The target is a bacterial EVE domain-containing protein.

Target sequence: MAYWLFKSEPGVWSWDDQVAKGDAGEEWDGVRNYQARNFMRDMAVGDRGFFYHSQAEKAVVGIVEVCAEAHPDSTTDDDRWDCVDIKAVKPLAQPVTLGQIKARDDLADMALVKSARLSVQPVTDAEWKIVCKMGGL

Starting minibinder: GGRREIIERFLKENPEIFEGPDKEDAIMEVESSDENVEALGMDPDEDFSEEDYEIIEEAIKKYLSQ

The two are predicted to dock like this:
């Protein structure tokens, strides 16, 4: 099992919107970054991820699961873009903000801290456990 | 137009972008840095459009063919 993080603008697609899709999940469409697309191509069904609200909120708010491997992004005819499907698993008991993450030395190498433009990114096993604990899980 | 010229100049001035083995590595180096995005005259908070990627790819191909 591998771990990931997905950034979303909550005014466009919120955690609540993701929850409303249920077990069917939803295409993680609209990603137009080669590095993020390559990460999605590495995902397997059952991998888990953090759902991160970007912009003003800047917080991890929930856990998602990959429910379809990478396939063509339905929002474009450009064949360079693939996406996965994800479904909501559960919210964190409390949000974990970017500020809280940046305050920890043991999360200093986390891609969320180092790569502002990367909307889909890997999370190590160690980072996953720390952030889950911070989120009350 | 002007956008292509800006991108071509940027690539010429920043040869470290080509340290990776192929075009895709060069693209990832451009897209991953706020400084590079800003140097191209683009908003670091916005994704590149499909047209932006086409221009960047053509410029990389032209540069590598020199």
């Amino acid at each position: 099992m591998a771990y990931w993080l997905f950034k979303s603008e909550p005014g466009v697609w919120s955690w609540d919107d993701q929850v409303a899709k249920g077990d069917a999940g939803e295409e993680w469409d609209g990603v137009r970054n080669y590095q993020a697309r390559n990460f999605m191509r590495d995902m397997a069904v059952g991998d888990r991820g953090f759902f991160y609200h970007s912009q003003a909120e800047k917080a991890v708010v929930g856990i998602v699961e990959v429910c379809a491997e990478a396939h063509p992004d339905s929002t474009t005819d450009d064949d360079r873009w693939d996406c996965v499907d994800i479904k909501a698993v559960k919210p964190l008991a409390q949000p974990v903000t970017l500020g809280q993450i940046k305050a920890r030395d043991d999360l200093a190498d986390m891609a969320l801290v180092k790569s502002a433009r990367l909307s889909v990114q890997p999370v190590t096993d160690a980072e996953w456990k720390i952030v889950c604990k911070m989120g009350g899980l | 137009g002007g956008r292509r010229e800006i991108i071509e100049r940027f690539l010429k001035e920043n040869p470290e972008i080509f340290e990776g083995p192929d075009k895709e590595d060069a693209i990832m180096e451009v897209e991953s840095s706020d400084e590079n995005v800003e140097a191209l005259g683009m908003d670091p908070d916005e994704d590149f459009s499909e047209e932006d990627y086409e221009i960047i790819e053509e410029a990389i191909k032209k540069y590598l063919s020199q």

All structures and binding effects here are computed rather than measured, so they may be mistaken.

## Trial 1: Met28

Valine in place of the binder's Met28 is predicted to be roughly affinity-neutral. This puts a shorter, branched side chain in helix 3, but neither version can be placed reliably on the target. The starting design remains the parent, the best design so far.

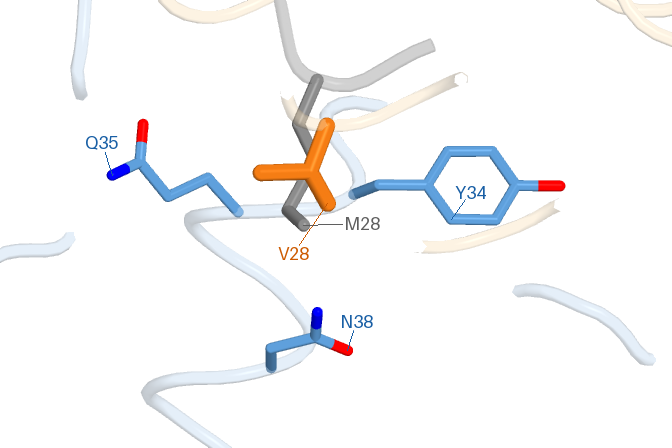
Valine in place of Met28, with the old side chain gray, the new one orange, and target Tyr34, Gln35 and Asn38 blue. These views use one predicted model apiece and draw its polar contacts as dashes; the text counts only contacts that most of the models share.

## Trial 2: Glu24, Glu31, Asp34, Glu46

A binder with aspartate in place of Glu24, leucine in place of Glu31, proline in place of Asp34 and glutamine in place of Glu46 should come out behind the parent. Three negative charges disappear, though without a dependable binding geometry the cause stays open.

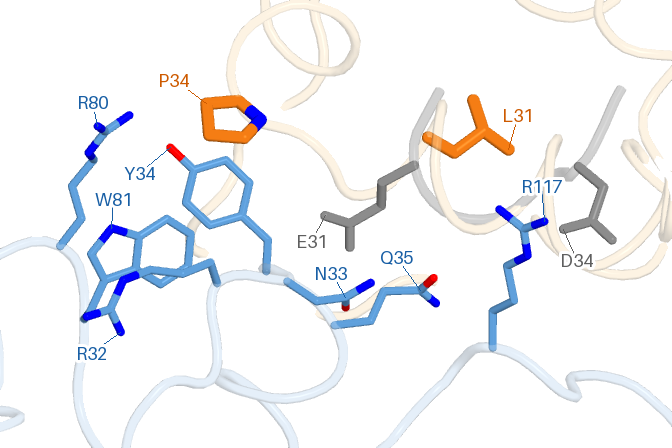
Leucine in place of Glu31 and proline in place of Asp34, with target residues including Asn33, Tyr34 and Arg117.

## Trial 3: Pro44

Modelling glutamine in place of the binder's Pro44 suggests poorer binding. Losing proline may loosen this loop, but there are no trustworthy contacts to check that against.

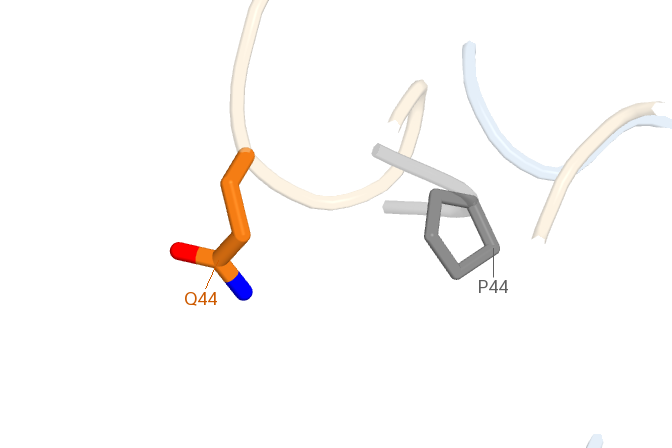
Glutamine in place of Pro44, with the parent overlaid on the variant's pose.

## Trial 4: Val37, Glu46

Isoleucine in place of Val37 with tryptophan in place of Glu46 is predicted to reduce affinity. Both add hydrophobic bulk to the binder, in helix 4 and a loop respectively, and its placement remains uncertain.

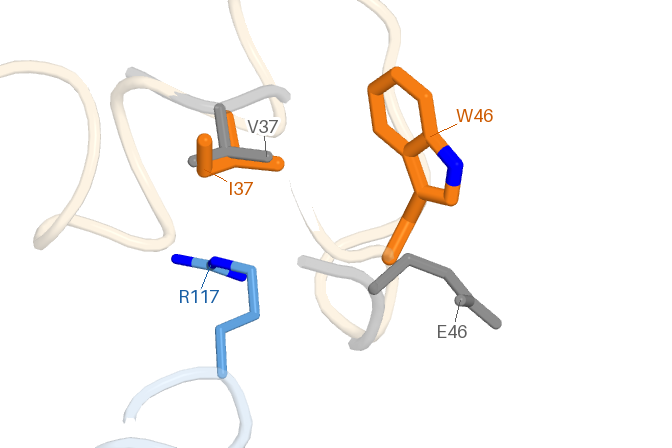
Tryptophan in place of Glu46 and isoleucine in place of Val37, overlaid in the variant's pose with target Arg117.

## Trial 5: Glu31, Glu57

With tyrosine in place of Glu31 and glutamine in place of Glu57, the binder is expected to trail the parent. Helices 3 and 5 each lose an acid, and no clear binding mode emerges.

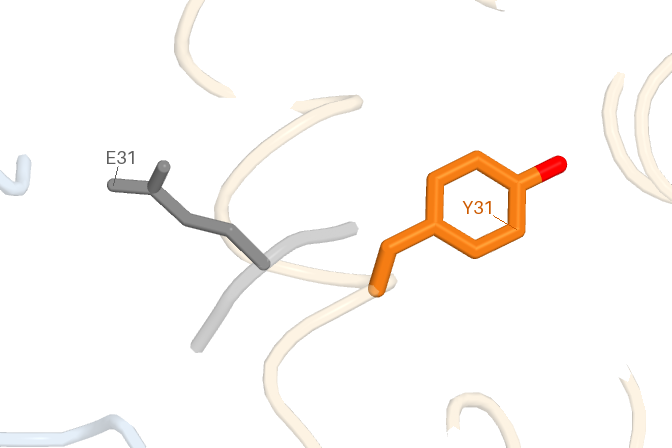
Tyrosine in place of Glu31, with the parent overlaid on the variant's pose.

## Trial 6: Glu54, Glu57

Calculations on histidine in place of Glu54 and methionine in place of Glu57 point to weaker binding. The binder's helix 5 may need its negative charge, although the complex is too uncertain to show why.

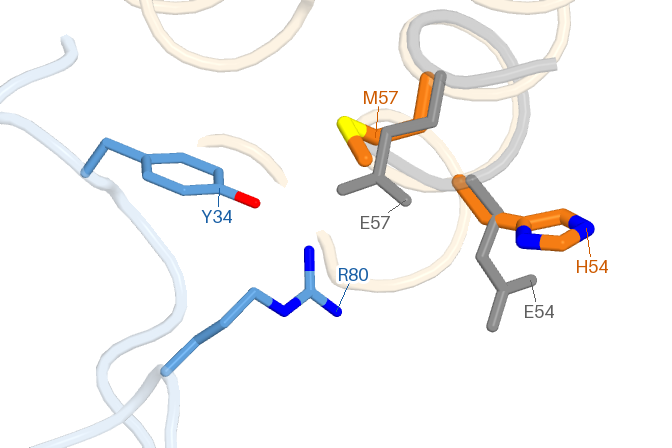
Methionine in place of Glu57 and histidine in place of Glu54, overlaid in the variant's pose with target Tyr34 and Arg80.

## Trial 7: Glu24, Glu31, Val37, Tyr53

Glutamine in place of Glu24, leucine in place of Glu31, glutamine in place of Val37 and leucine in place of Tyr53 together lower the predicted affinity. The binder gives up two acids and an aromatic ring, with no settled interface to show which matters.

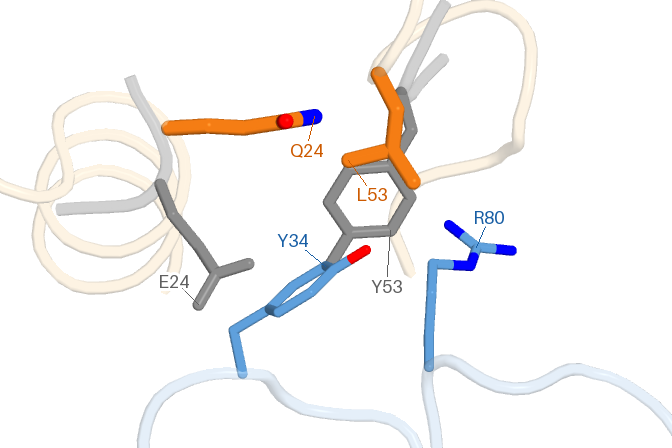
Leucine in place of Tyr53 and glutamine in place of Glu24, overlaid in the variant's pose with target Tyr34 and Arg80.

## Trial 8: Glu24, Ile27, Glu31, Glu57

Asparagine in place of Glu24, valine in place of Ile27, proline in place of Glu31 and arginine in place of Glu57 should leave the binder behind the parent. Proline could disrupt helix 3, but contacts remain unresolved. The parent is still the starting design.

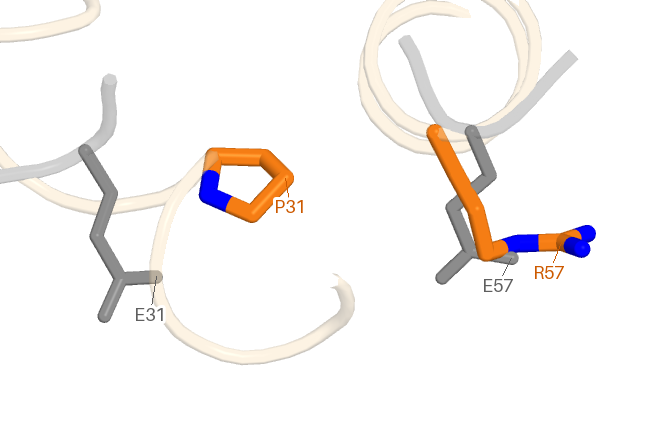
Proline in place of Glu31 and arginine in place of Glu57, with the parent overlaid on the variant's pose.

## Trial 9: Val37, Glu54

Modelling asparagine in place of Val37 and aspartate in place of Glu54 suggests better binding. The binder, previously hard to place, now has a well-defined position. Its Asn37, in helix 4, rests against target Arg117, while its Asp54, in helix 5, forms a salt bridge with target Arg80.

A polar amide may suit an arginine neighbour better than valine does, and aspartate offers glutamate's charge on a shorter, less flexible arm. Either could be responsible, and both are carried forward.

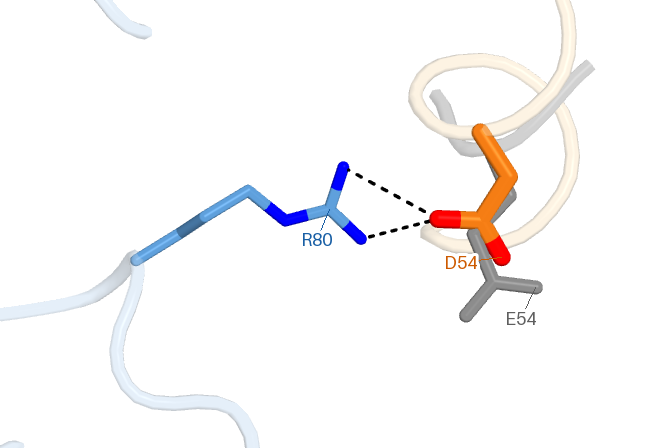
Aspartate in place of Glu54, with target Arg80.

## Trial 10: Asp25

Leucine in place of the binder's Asp25 is predicted to enhance affinity. Neither residue holds a lasting contact with the target from this helix 3 position, but elsewhere binder Asp47 gains a hydrogen bond to the backbone of target Arg32. Leucine favors helices more than aspartate does, so the benefit may come indirectly from a steadier fold. Leu25 joins the parent.

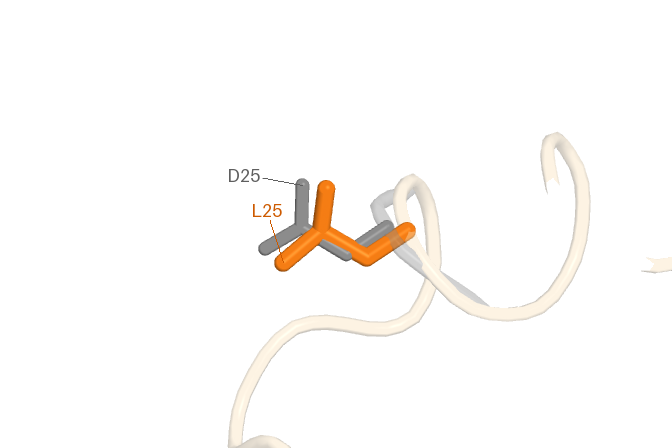
Leucine in place of the binder's Asp25.

## Trial 11: Gly20, Ala26, Met28, Pro44

A binder with serine in place of Gly20, methionine in place of Ala26, isoleucine in place of Met28 and valine in place of Pro44 should come out far ahead of the parent. Where Pro44 only grazes target Ala116 and Arg117, Val44 packs against both from its loop. In helix 3, Met28 lies against target Tyr34 and Gln35, and Ile28 keeps the tyrosine contact. Binder Asp34 also gains a salt bridge with target Arg117.

Binder positions 20, in a loop, and 26, in helix 3, have no consistent target contact before or after. A closer fit around target Arg117 is a plausible explanation, but no replacement can be credited alone. All four are kept.

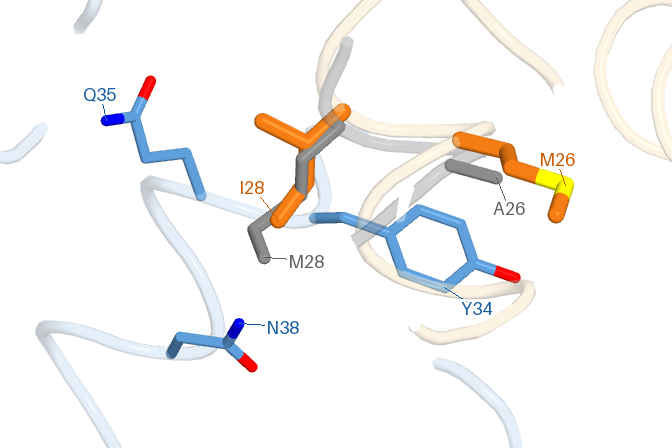
Isoleucine in place of Met28 and methionine in place of Ala26, with target Tyr34, Gln35 and Asn38.

## Trial 12: Ile27, Glu57

Calculations on leucine in place of both Ile27 and Glu57 suggest far poorer binding. In the parent, Ile27 packs against target Tyr34, while Glu57 hydrogen-bonds to that tyrosine and pairs with target Arg80. Leucine can make neither polar interaction, and at position 27 its different branching may alter the fit. The variant has no reliable placement and is set aside.

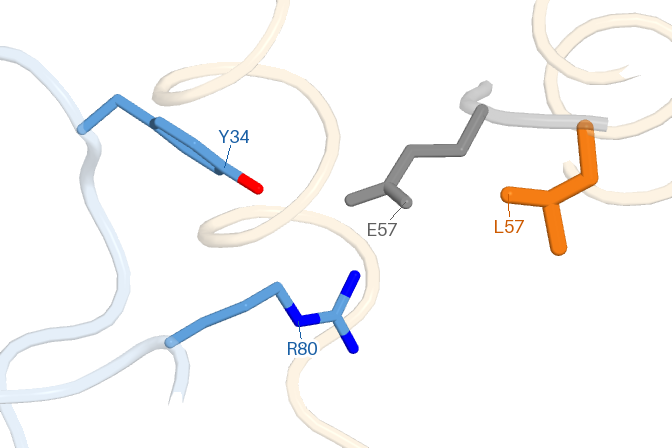
Leucine in place of Glu57, overlaid in the parent's pose with target Tyr34 and Arg80.

## Trial 13: Ile28, Asp45

Asparagine in place of Ile28 with leucine in place of Asp45 sharply reduces predicted affinity. The parent's Ile28 gives target Tyr34 a nonpolar neighbour, and its loop residue Asp45 hydrogen-bonds to target Ser54 and Gln55. Asp45 also sits near the like charge of target Glu9, but any relief from removing it seems outweighed by lost packing or hydrogen bonds. The binding mode becomes uncertain, and the parent stays.

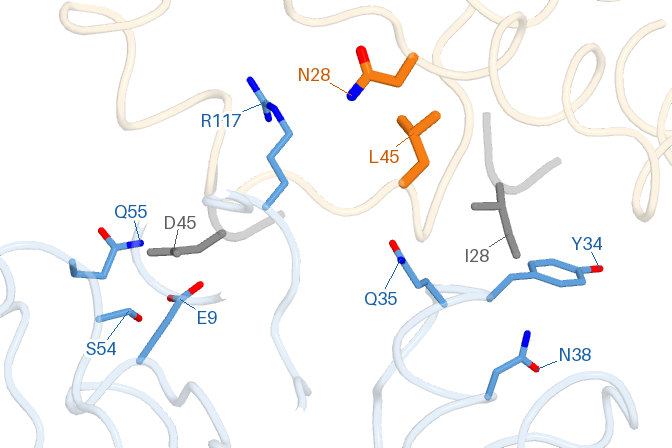
Asparagine in place of Ile28 and leucine in place of Asp45, overlaid in the parent's pose with target residues including Glu9, Tyr34, Ser54 and Gln55.

## Trial 14: Tyr63

With arginine in place of Tyr63, the binder is expected to fall far behind the parent. This helix 5 tyrosine has no persistent contact with the target, yet the variant can no longer be placed with confidence. The contacts do not explain this, although an effect on the binder's own fold is possible. The parent is unchanged.

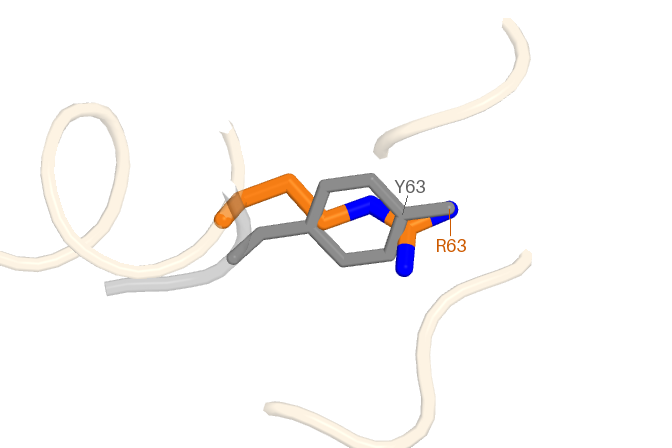
Arginine in place of Tyr63, overlaid in the parent's pose.

## Trial 15: Glu31, Asp43, Phe48, Glu57

Modelling leucine in place of Glu31, glutamate in place of Asp43, histidine in place of Phe48 and lysine in place of Glu57 suggests much weaker binding. The parent's Glu31 hydrogen-bonds to target Asn33 and to the backbone of target Tyr34 and Gln35, which a leucine side chain cannot do. In the binder's loop, Asp43 hydrogen-bonds to target Gln55 and Arg117, while Phe48 only brushes target Arg32.

Lysine at 57 would also put a positive charge where glutamate pairs with target Arg80. Any of these changes may contribute to the loss of a defined complex, and none is kept.

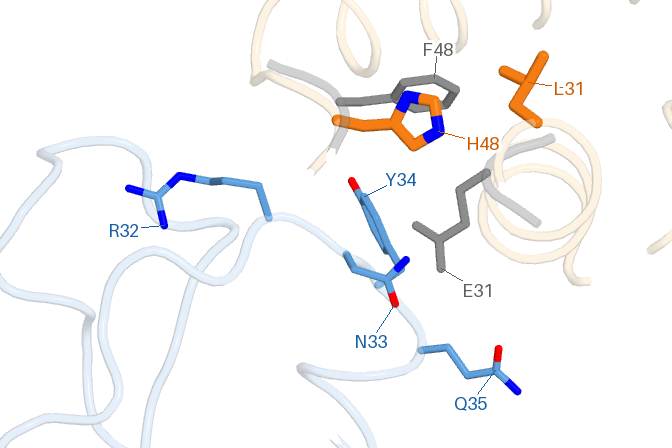
Leucine in place of Glu31 and histidine in place of Phe48, overlaid in the parent's pose with target Arg32, Asn33, Tyr34 and Gln35.

## Trial 16: Ser20, Glu24, Asp34, Val44

Asparagine in place of Ser20, tryptophan in place of Glu24, asparagine in place of Asp34 and proline in place of Val44 are together predicted to cut affinity greatly. The parent's Ser20 has no regular target partner, but its Glu24 touches target Tyr34, forms a salt bridge with Arg37 and hydrogen-bonds to Asn38. Binder Asp34 and Val44 both engage target Arg117.

Removing the acids of two salt bridges while undoing the valine packing could well explain why the variant finds no convincing position. The parent is retained.

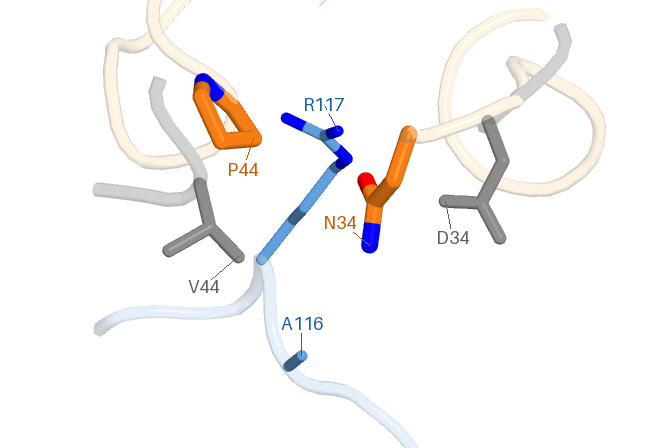
Asparagine in place of Asp34 and proline in place of Val44, overlaid in the parent's pose with target Ala116 and Arg117.

## Trial 17: Ile28, Tyr53

Phenylalanine in place of Ile28 and glutamate in place of Tyr53 should put the binder far behind the parent. From helix 5, the parent's Tyr53 lies against target Arg32, Tyr34 and Trp81 and hydrogen-bonds to the Arg32 backbone. Glutamate lacks that broad ring, while phenylalanine may be too bulky where Ile28 meets target Tyr34. The variant's geometry is too uncertain to separate these ideas, and it is dropped.

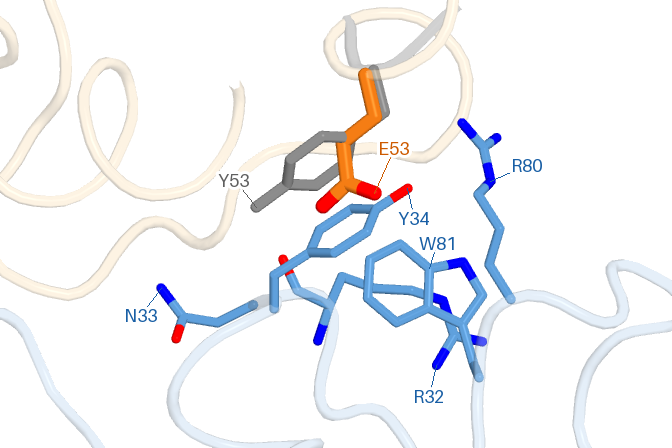
Glutamate in place of Tyr53, overlaid in the parent's pose with target residues including Arg32, Tyr34 and Trp81.

## Trial 18: Asn36, Tyr63

Calculations on phenylalanine in place of Asn36 and arginine in place of Tyr63 suggest better binding. Neither binder position, in helices 4 and 5 respectively, holds a target contact before or after, and binder Asp43 even loses its backbone hydrogen bond to target Arg117. The contacts therefore leave the gain unexplained.

Arg63 alone fares very badly on the same parent in trial 14, so Phe36 makes the difference in that setting, perhaps by supplying internal packing lost with the tyrosine. That does not show how Phe36 would do alone. Both are carried forward.

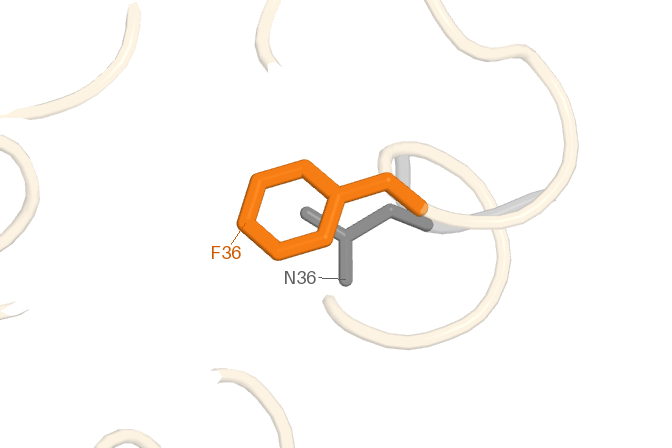
Phenylalanine in place of the binder's Asn36.

## Trial 19: Glu38, Met42, Asp47, Glu57

Aspartate in place of Glu38, alanine in place of Met42, asparagine in place of Asp47 and tryptophan in place of Glu57 greatly reduce predicted affinity. The parent's Glu38, in helix 4, and Met42, in the loop, only skim target Arg117, and their replacements make little or no contact. Asn47 loses the aspartate's hold on target Arg32 and merely brushes Arg117 and Ser119, while Trp57 keeps neither of the glutamate's links to target Tyr34 and Arg80.

The binder shifts. Its Asn37 and Leu40 now meet target Ala116 and Arg117 respectively, and its Asp43 pairs with target Lys58. These gains apparently cannot offset the losses, which extend to the contacts of binder Glu24, Ile28 and Asp34 with target Asn38, Gln35 and Arg117 respectively. The parent stands.

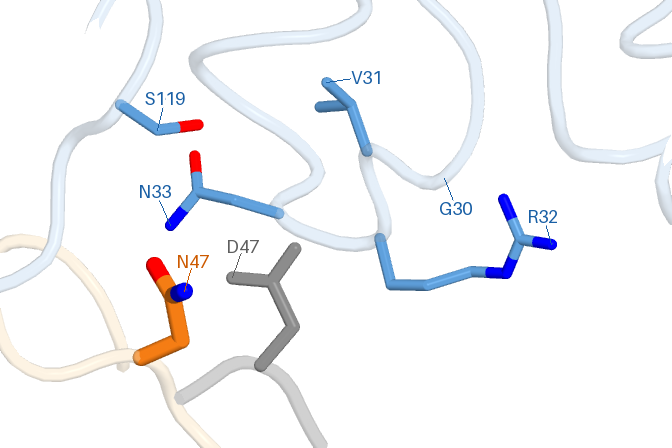
Asparagine in place of Asp47, with target Gly30, Val31, Arg32, Asn33 and Ser119.

## What the predictions favor

The best design comes from trial 18 and is predicted to bind far better than the start. It carries Ser20, Leu25, Met26, Ile28, Phe36, Asn37, Val44, Asp54 and Arg63.

Final sequence: GGRREIIERFLKENPEIFESPDKELMIIEVESSDEFNEALGMDVDEDFSEEDYDIIEEAIKKRLSQ

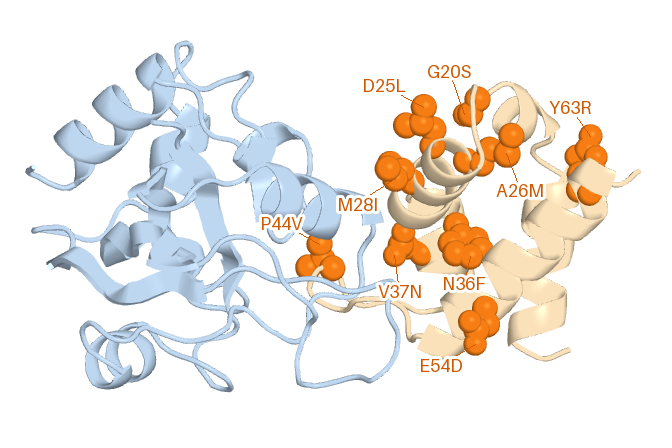
The final complex, with the target pale blue, the binder pale orange and side chains that differ from the start as orange spheres.

The predictions favor a binder that surrounds target Tyr34. Binder Ile27 and Ile28 supply branched hydrophobic packing, Tyr53 adds an aromatic ring that also reaches target Arg32 and Trp81, and Glu31 hydrogen-bonds to target Asn33 and the adjacent backbone.

Around that centre, they favor acids facing the target's arginines: binder Glu24 for Arg37, Asp34 for Arg117, Glu50 for Arg32, and Asp54 and Glu57 for Arg80. In the binder's loop, the preferred design has a small hydrophobic Val44 against target Ala116 and Arg117, with Asp45 and Asp47 hydrogen-bonding to target Gln55 and Arg32. These roles rest on modelled contacts and grouped replacements, so their individual weights are uncertain.

The predictions argue against stripping those acids or trading the side chains around target Tyr34 for ones of very different size or polarity. They also caution against treating positions without target contacts as free to change, since binder positions 25, 36 and 63 all affect predicted binding.